Scientist: The target is a polymerase nucleotidyl transferase domain-containing protein from Ignavibacteriota.

Target sequence: MYSKENVETIIRSFLEAIQNEIHVDGVYLFGSYAKGTPSKYSDIDLAIVSRDFEGIRFFDRKRLIKYIVKVNTDIQLHPFKTDYFTTDDPFVEEIIRTGIRFN

Starting minibinder sequence: PSRSLRIQRIKAEKQLEAARKVEDIDTIIEAIVDTEDMIGILRYFVRKYRDDPEMVRELKEIIAIHQEAVRILKAKLQ

Folding the sequences together gives this model.
């Protein structure tokens, strides 16, 4: 679906769009695009780490949904409050182990 | 990899508490979708750690917390 260059451009556009909404502490591309195995219908799995997140998934996602719609609706947002972004969590461990850090 | 699910449990409990309080119907609908997606992710980890009974037990307890949140949210739409 998207080339590596297109995915990177999408990520940069999203980061620019959210820069005045939250302080971004970390950005990871993970899932099929990070593994190099995307299908035609794959989402762009993007982990955003921020001290400004509440740590409640549906509120943290809702806060940023308008930027996803504006930039690219194939972005699947995975928010993490910075204090919760530790390798004790198997989801976080997998993101760090298999993902690509941007920023 | 880490074997601590403490943070995942904290997050699930906070989402359950938020689910009890939310009133906006668009937020309720989004929360149902998000929480069911999180249950799917946790079920993936149940399969991944199937050889670790304590991890499976803890994951299933966390899934149950999210399932309660979904139940509460769906009840608000009735």
């Amino acid at each position: 679906m998207y080339s590596k260059e297109n995915v990177e451009t999408i990520i940069r556009s999203f980061l620019e769009a959210i820069q005045n909404e939250i302080h971004v502490d970390g950005v990871y591309l993970f899932g099929s695009y990070a593994k190099g195995t995307p299908s035609k219908y794959s989402d762009i799995d993007l982990a955003i780490v921020s001290r400004d997140f509440e740590g409640i998934r549906f509120f943290d996602r809702k806060r940023l949904i308008k930027y996803i719609v504006k930039v690219n609706t194939d972005i699947q947002l995975h928010p993490f409050k910075t204090d919760y972004f530790t390798t004790d969590d198997p989801f976080v461990e997998e993101i760090i182990r298999t993902g690509i850090r941007f920023n | 990899p880490s074997r601590s699910l403490r943070i995942q449990r904290i997050k699930a409990e906070k989402q359950l508490e938020a689910a009890r309080k939310v009133e906006d119907i668009d937020t309720i609908i989004e929360a149902i979708v998000d929480t069911e997606d999180m249950i799917g992710i946790l079920r993936y980890f149940v399969r991944k750690y199937r050889d670790d009974p304590e991890m499976v037990r803890e994951l299933k307890e966390i899934i149950a917390i999210h399932q309660e949140a979904v139940r509460i949210l769906k009840a608000k739409l009735q």

Colleague: All the structures and binding outcomes here are computed predictions, not measurements.

Scientist: Does mutating the binder's glutamate 30 to arginine do anything to binding at all?

Colleague: Yes, it greatly weakens predicted binding. Glu30, on helix 2, only grazes the target's Lys62, and the variant has no reliable pose. A positive side chain may be repelled by that lysine and the neighbouring Arg61.

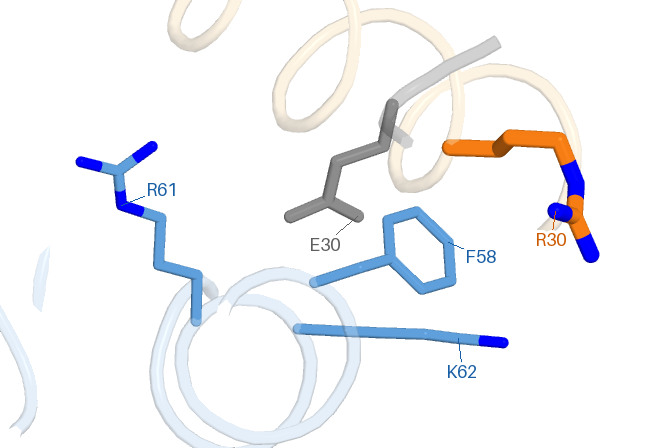
Glutamate 30 to arginine, with the old side chain gray, the new one orange, and target residues Phe58, Arg61 and Lys62 blue. Only one of the repeated predictions is pictured each time, with dashes for its possible hydrogen bonds; some don't hold up in repeat predictions, and the text doesn't count them.

Scientist: Take tyrosine 44 to isoleucine with phenylalanine 45 to serine. Is the predicted effect on affinity positive, negative, or null?

Colleague: Strongly negative, as modelled. On helix 2, Tyr44 hydrogen-bonds to the target's Glu94, while Phe45 lies against its Pro90, Phe91 and Glu94. The variant cannot be placed confidently. Removing both rings probably strips away important packing, though their shares can't be separated.

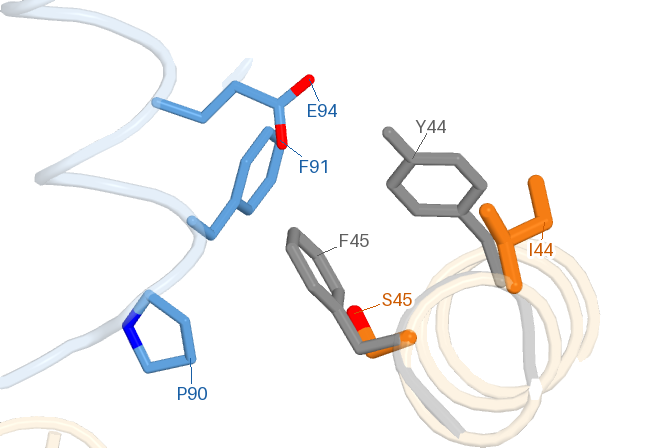
Tyrosine 44 to isoleucine and phenylalanine 45 to serine, overlaid on the earlier pose, with target Pro90, Phe91 and Glu94.

Scientist: What happens to binding if we go with lysine 14 to valine?

Colleague: It is predicted to weaken. Lys14 reaches from helix 1 to hydrogen-bond with the target's Tyr84. The new pose is uncertain, but valine's side chain cannot make that bond, which may explain the loss.

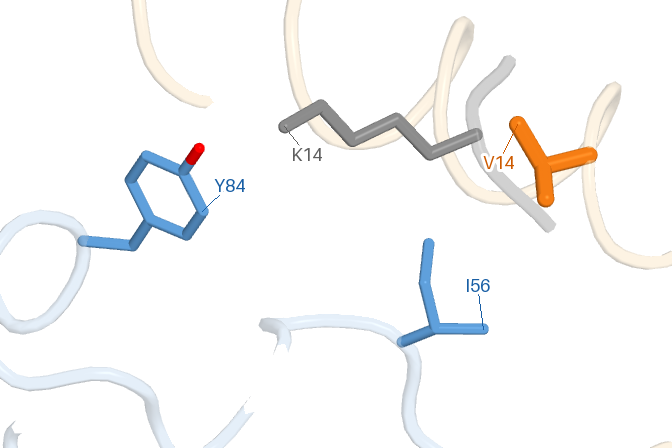
Lysine 14 to valine, with target Ile56 and Tyr84.

Scientist: Is weaker binding predicted for serine 2 to tyrosine plus serine 4 to lysine?

Colleague: No, comparable binding is expected. In the binder's opening loop, Ser2 brushes the target's Asp88 and Ser4 rests against it. Tyr2 finds no lasting partner and Lys4 hardly reaches the aspartate, so the added charge seems to offer little.

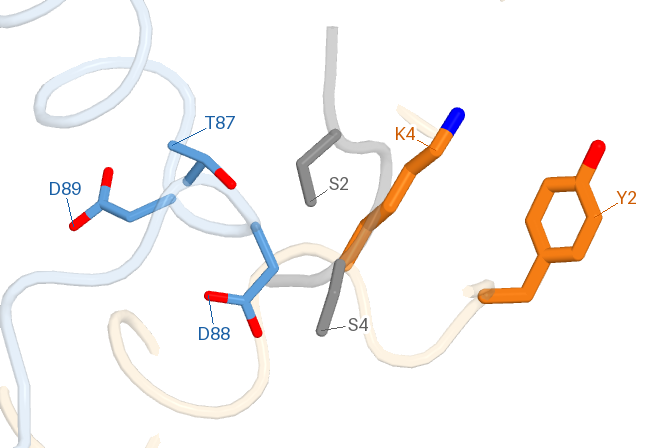
Serine 2 to tyrosine and serine 4 to lysine, with target Thr87, Asp88 and Asp89.

Scientist: Does serine 2 to glycine do anything?

Colleague: Not really, it's predicted to be neutral. Glycine keeps the same faint contact with the target's Asp88, suggesting this side chain matters little. Elsewhere, the binder's Asp37 loses its salt bridge to the target's Arg57 without evident cost.

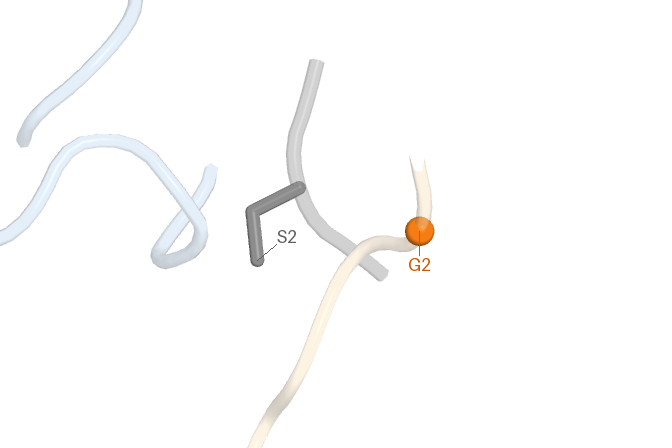
Serine 2 to glycine, with the old binder overlaid on the new pose.

Scientist: Is the effect of threonine 35 to arginine positive, negative, or null?

Colleague: Negative, with a large predicted loss. Thr35, on helix 2, just skims the target's Phe58, and no dependable pose emerges with arginine. So light a contact doesn't explain the drop, although added bulk and positive charge near the target's Arg57 might.

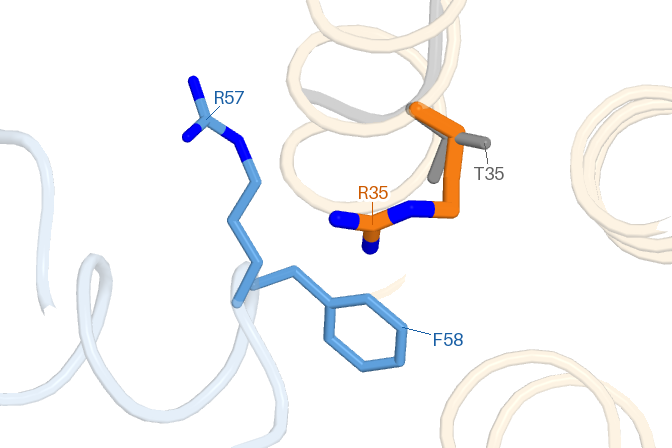
Threonine 35 to arginine, overlaid on the earlier pose, with target Arg57 and Phe58.

Scientist: What happens with leucine 5 to glutamine?

Colleague: Predicted binding gets much weaker. Leu5, in the opening loop, sits against the target's Pro90, whereas the variant's placement is unresolved. Proline's ring offers a nonpolar surface, which presumably suits leucine better than a polar amide.

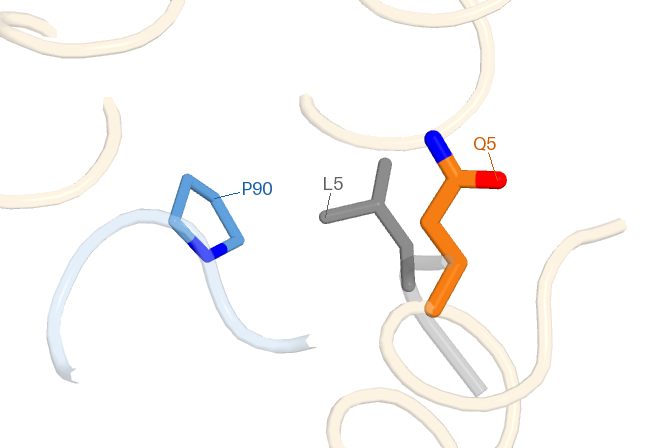
Leucine 5 to glutamine, with target Pro90.

Scientist: Is the aspartate 34 to proline variant expected to bind less well?

Colleague: Yes, far weaker binding is predicted. Asp34 packs against the target's Phe58 and Arg61 and forms a salt bridge with that arginine. No trustworthy pose remains. Proline lacks the backbone hydrogen a helix needs, so it may distort helix 2.

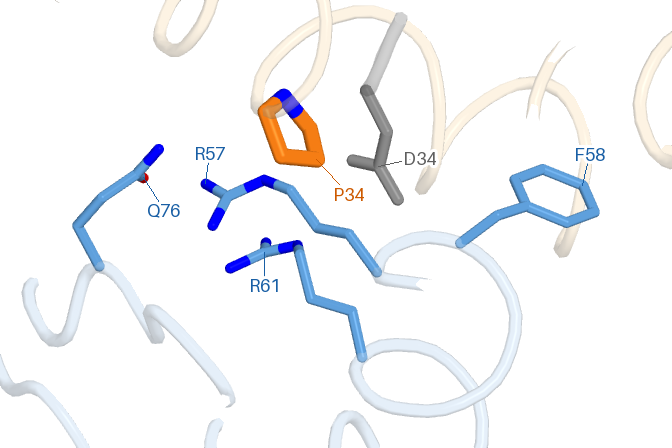
Aspartate 34 to proline, with target Arg57, Phe58, Arg61 and Gln76.

Scientist: Does aspartate 34 to tryptophan change binding?

Colleague: Yes, it sharply weakens it in the prediction. Tryptophan cannot keep the salt bridge to the target's Arg61, and its own contacts are uncertain. Its large ring may not fit where aspartate sits.

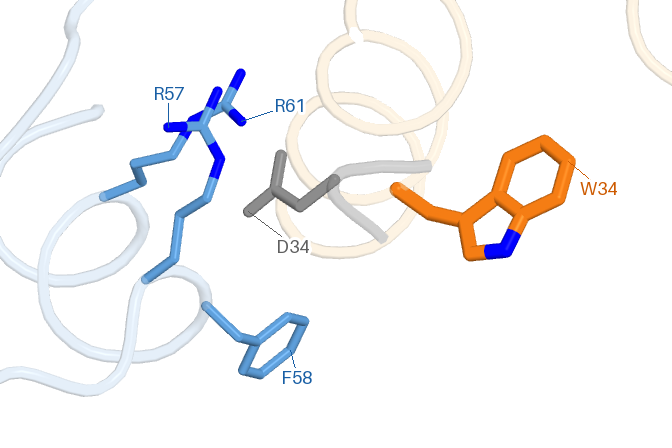
Aspartate 34 to tryptophan, with target Arg57, Phe58 and Arg61.

Scientist: Is lysine 48 to methionine positive, negative, or null for predicted affinity?

Colleague: Negative, as computed. Lys48, on helix 2, forms a salt bridge with the target's Glu94 but also lies near its like-charged Arg97. Methionine removes both attraction and repulsion and leaves the pose unclear. The attraction apparently matters more.

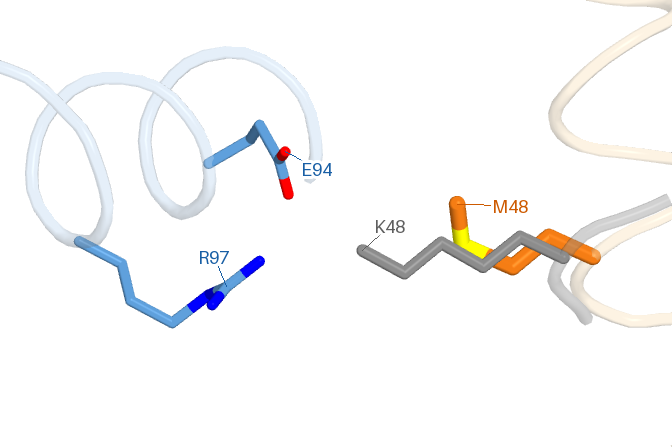
Lysine 48 to methionine, with target Glu94 and Arg97.

Scientist: What happens if we combine alanine 18 to leucine with aspartate 34 to glutamate?

Colleague: Modelled binding gets far weaker, so the starting sequence remains the best design so far. Ala18, on helix 1, nestles against the target's Ile56, Phe58 and Phe59, and the binder's Asp34 also meets Phe58. Either larger replacement could crowd this patch, but there is no reliable pose to show it.

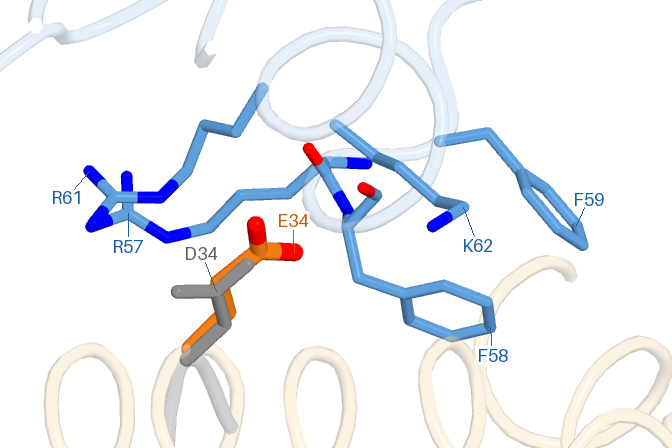
Aspartate 34 to glutamate, overlaid on the earlier pose, with target Arg57, Phe58, Phe59, Arg61 and Lys62.

Scientist: Is weaker binding predicted for serine 4 to arginine with aspartate 34 to serine?

Colleague: No, much better binding is expected, and both mutations are carried forward. Ser34 gives up the salt bridge but still packs against the target's Phe58 and Arg61, and adds a hydrogen bond to its Arg57. Arg4 only brushes target residues Asp88, Asp89 and Pro90.

Elsewhere, the binder's Arg3 and Asp24 gain salt bridges to the target's Asp88 and Lys62 respectively, and the binder's Thr27 now meets target Phe59. A small polar residue at 34 may let the helix settle better, but neither mutation can take the credit alone.

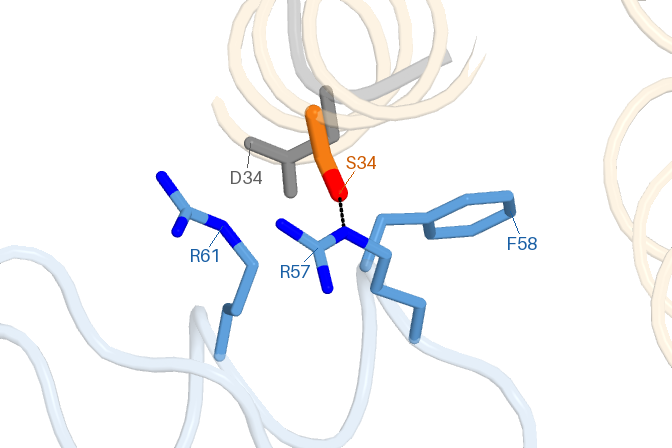
Aspartate 34 to serine, with target Arg57, Phe58 and Arg61.

Scientist: On that design, does threonine 27 to glutamine with phenylalanine 45 to isoleucine do anything?

Colleague: Yes, predicted binding falls steeply. Thr27, on helix 2, contacts the target's Phe58 and Phe59 and hydrogen-bonds to its Lys62, while Phe45 covers the target's Pro90, Phe91 and Glu94. The variant has no convincing placement. Either change of shape could spoil the fit.

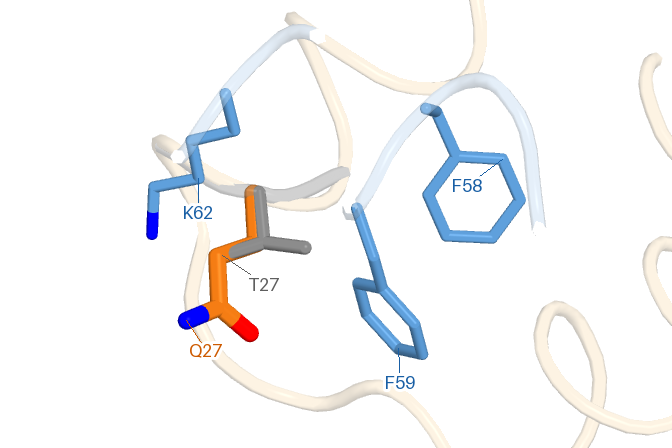
Threonine 27 to glutamine, overlaid on the earlier pose, with target Phe58, Phe59 and Lys62.

Scientist: Is the effect of methionine 38 to isoleucine positive, negative, or null?

Colleague: Negative, by prediction. Met38 extends from helix 2 to the target's Arg57 and Phe91, whereas isoleucine only grazes Arg57. Both are hydrophobic, so the shorter, branched side chain probably lacks the reach or flexibility needed.

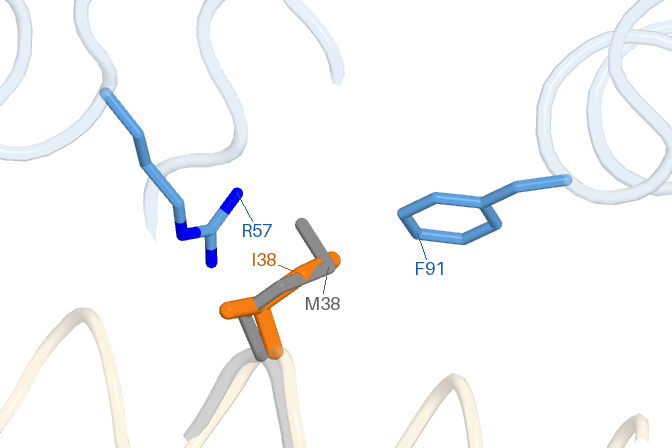
Methionine 38 to isoleucine, with target Arg57 and Phe91.

Scientist: What happens if we go with lysine 11 to methionine?

Colleague: Predicted binding improves, and the mutation is kept. Both side chains lie against the target's Tyr84 from helix 1, but methionine may cover the ring without the cost of partly burying a charge. The binder's Ser34 also gains a hydrogen bond to target Arg61, while the binder's Asp24 loses its salt bridge to target Lys62.

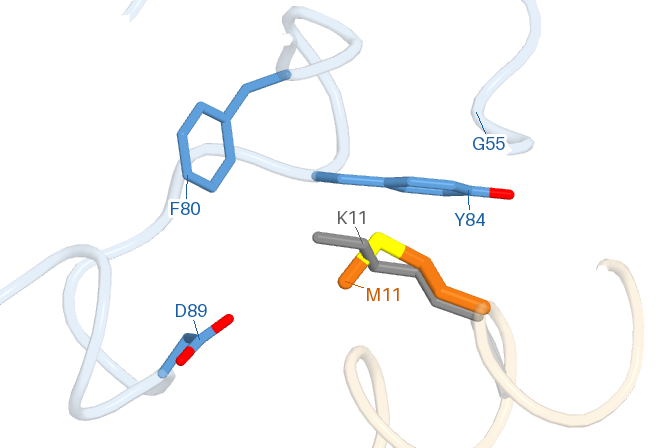
Lysine 11 to methionine, with target Gly55, Phe80, Tyr84 and Asp89.

Scientist: Is a variant with glutamine 8 to asparagine and methionine 38 to tryptophan expected to bind less well than the best design so far?

Colleague: Yes, weaker binding is predicted. On helix 1, Asn8 keeps glutamine's hydrogen bond to the target's Asp89 but loses its packing. Trp38 contacts target Arg57 and Phe91, where methionine now meets only Arg57. However, the binder's Thr27 loses packing with target Lys62, and its Ser34 loses the bond to Arg57 and packing with target Phe58. The bulky ring may displace helix 2, though the shorter residue at 8 could also contribute.

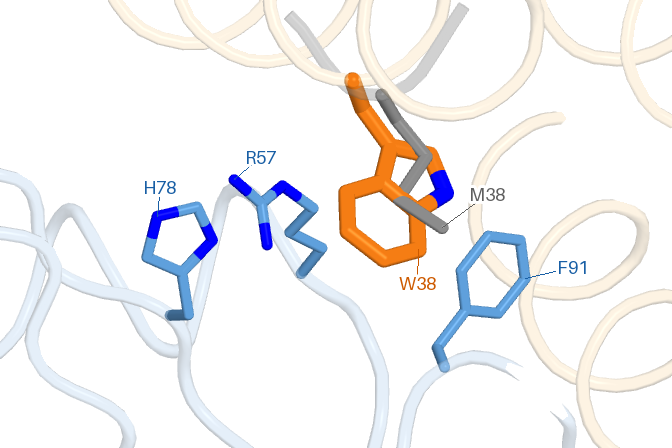
Methionine 38 to tryptophan, with target Arg57, His78 and Phe91.

Scientist: Does glutamate 30 to leucine do anything to binding?

Colleague: Yes, it strengthens it in the prediction, and leucine is carried forward. By this stage, Glu30 forms a salt bridge with the target's Arg61 and lies against its Lys62 and Ile65. Leu30 keeps only the Lys62 packing, so the contacts don't explain the gain. Leucine may favor the helix or suit the nonpolar stem of that lysine.

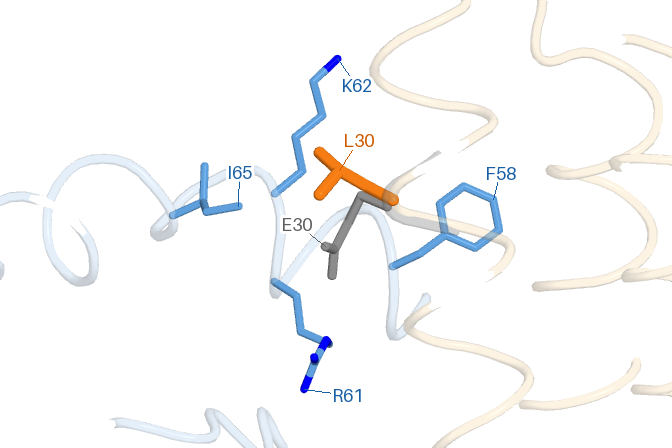
Glutamate 30 to leucine, with target Phe58, Arg61, Lys62 and Ile65.

Scientist: Is glutamine 15 to aspartate positive, negative, or null?

Colleague: Null, as modelled, so glutamine stays. From helix 1, Gln15 packs against the target's Ile56 and Phe58 and hydrogen-bonds to the backbone of its Arg57 and Phe58. Asp15 retains only the Arg57 backbone bond, and the binder's Ser34 loses its bond to that arginine. A negative charge near this positive patch might offset those losses.

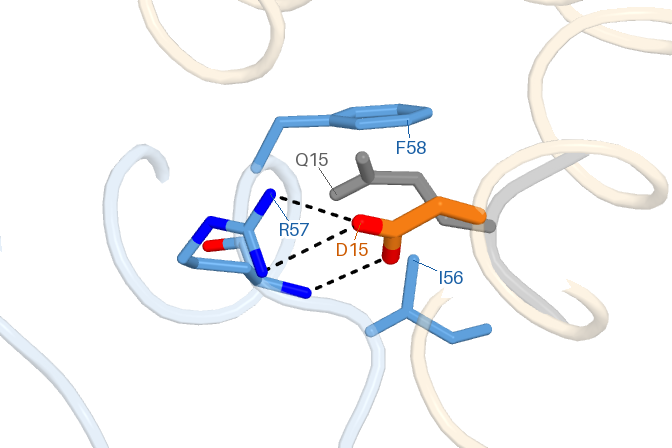
Glutamine 15 to aspartate, with target Ile56, Arg57 and Phe58.

Scientist: What happens with isoleucine 10 to tyrosine plus leucine 30 to valine?

Colleague: Predicted binding is roughly unchanged, and neither is kept. Tyr10, on helix 1, rests on the target's Tyr84, which isoleucine only skims. Val30 keeps contact with target Lys62 and adds Ile65. The binder's Gln15 gains packing with target Arg57, but its Lys14 and Ser34 lose hydrogen bonds to target Tyr84 and Arg61 respectively. Gains and losses may cancel.

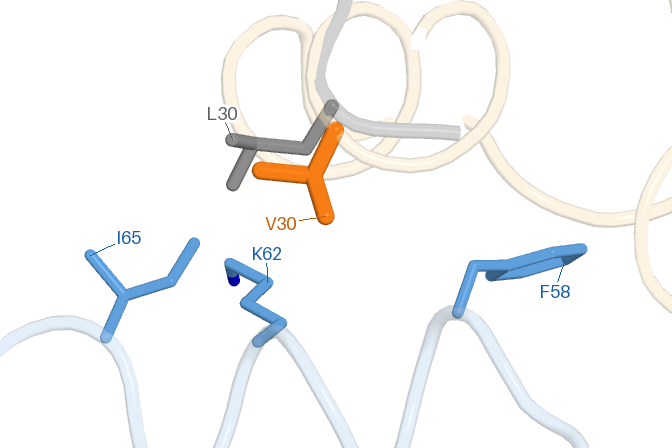
Leucine 30 to valine, with target Phe58, Lys62 and Ile65.

Scientist: Which design is best overall?

Colleague: The one combining serine 4 to arginine, lysine 11 to methionine, glutamate 30 to leucine and aspartate 34 to serine. It is predicted to bind far better than the start, with a confidently modelled interface.

Its sequence is: PSRRLRIQRIMAEKQLEAARKVEDIDTIILAIVSTEDMIGILRYFVRKYRDDPEMVRELKEIIAIHQEAVRILKAKLQ

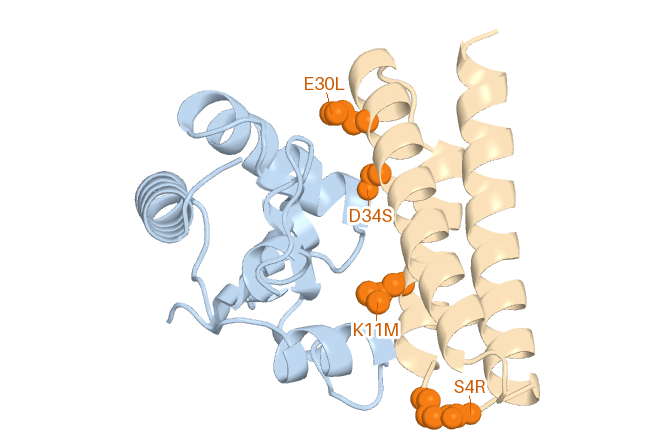
The final complex, with the target pale blue, the binder pale orange, and side chains that differ from the start as orange spheres.

Scientist: So what does this target want from a binder?

Colleague: The predictions favor nonpolar packing bordered by polar partners. Around the target's Pro90 and Phe91, that means the binder's Leu5, Ile41, Phe45 and Tyr49, with Tyr44 and a positive Lys48 engaging target Glu94. At the target's Tyr84, they favor methionine at binder position 11 and lysine over valine at 14.

Around the target's Phe58, the favored binder has compact residues: Ala18, Thr27, Ala31 and Ser34, though none is shown to be best in isolation. Flexible methionine suits position 38 beside target Arg57, and leucine, or perhaps valine, suits position 30 beside target Lys62. Binder positions 2, 10 and 15 appear more tolerant.

The predictions disfavor arginine at 30 or 35, near the target's positive residues, along with proline or tryptophan at 34, glutamine at 5 and isoleucine at 38. Both variants that replace the binder's Phe45 also fare badly, each alongside another mutation, so the predictions favor keeping that ring.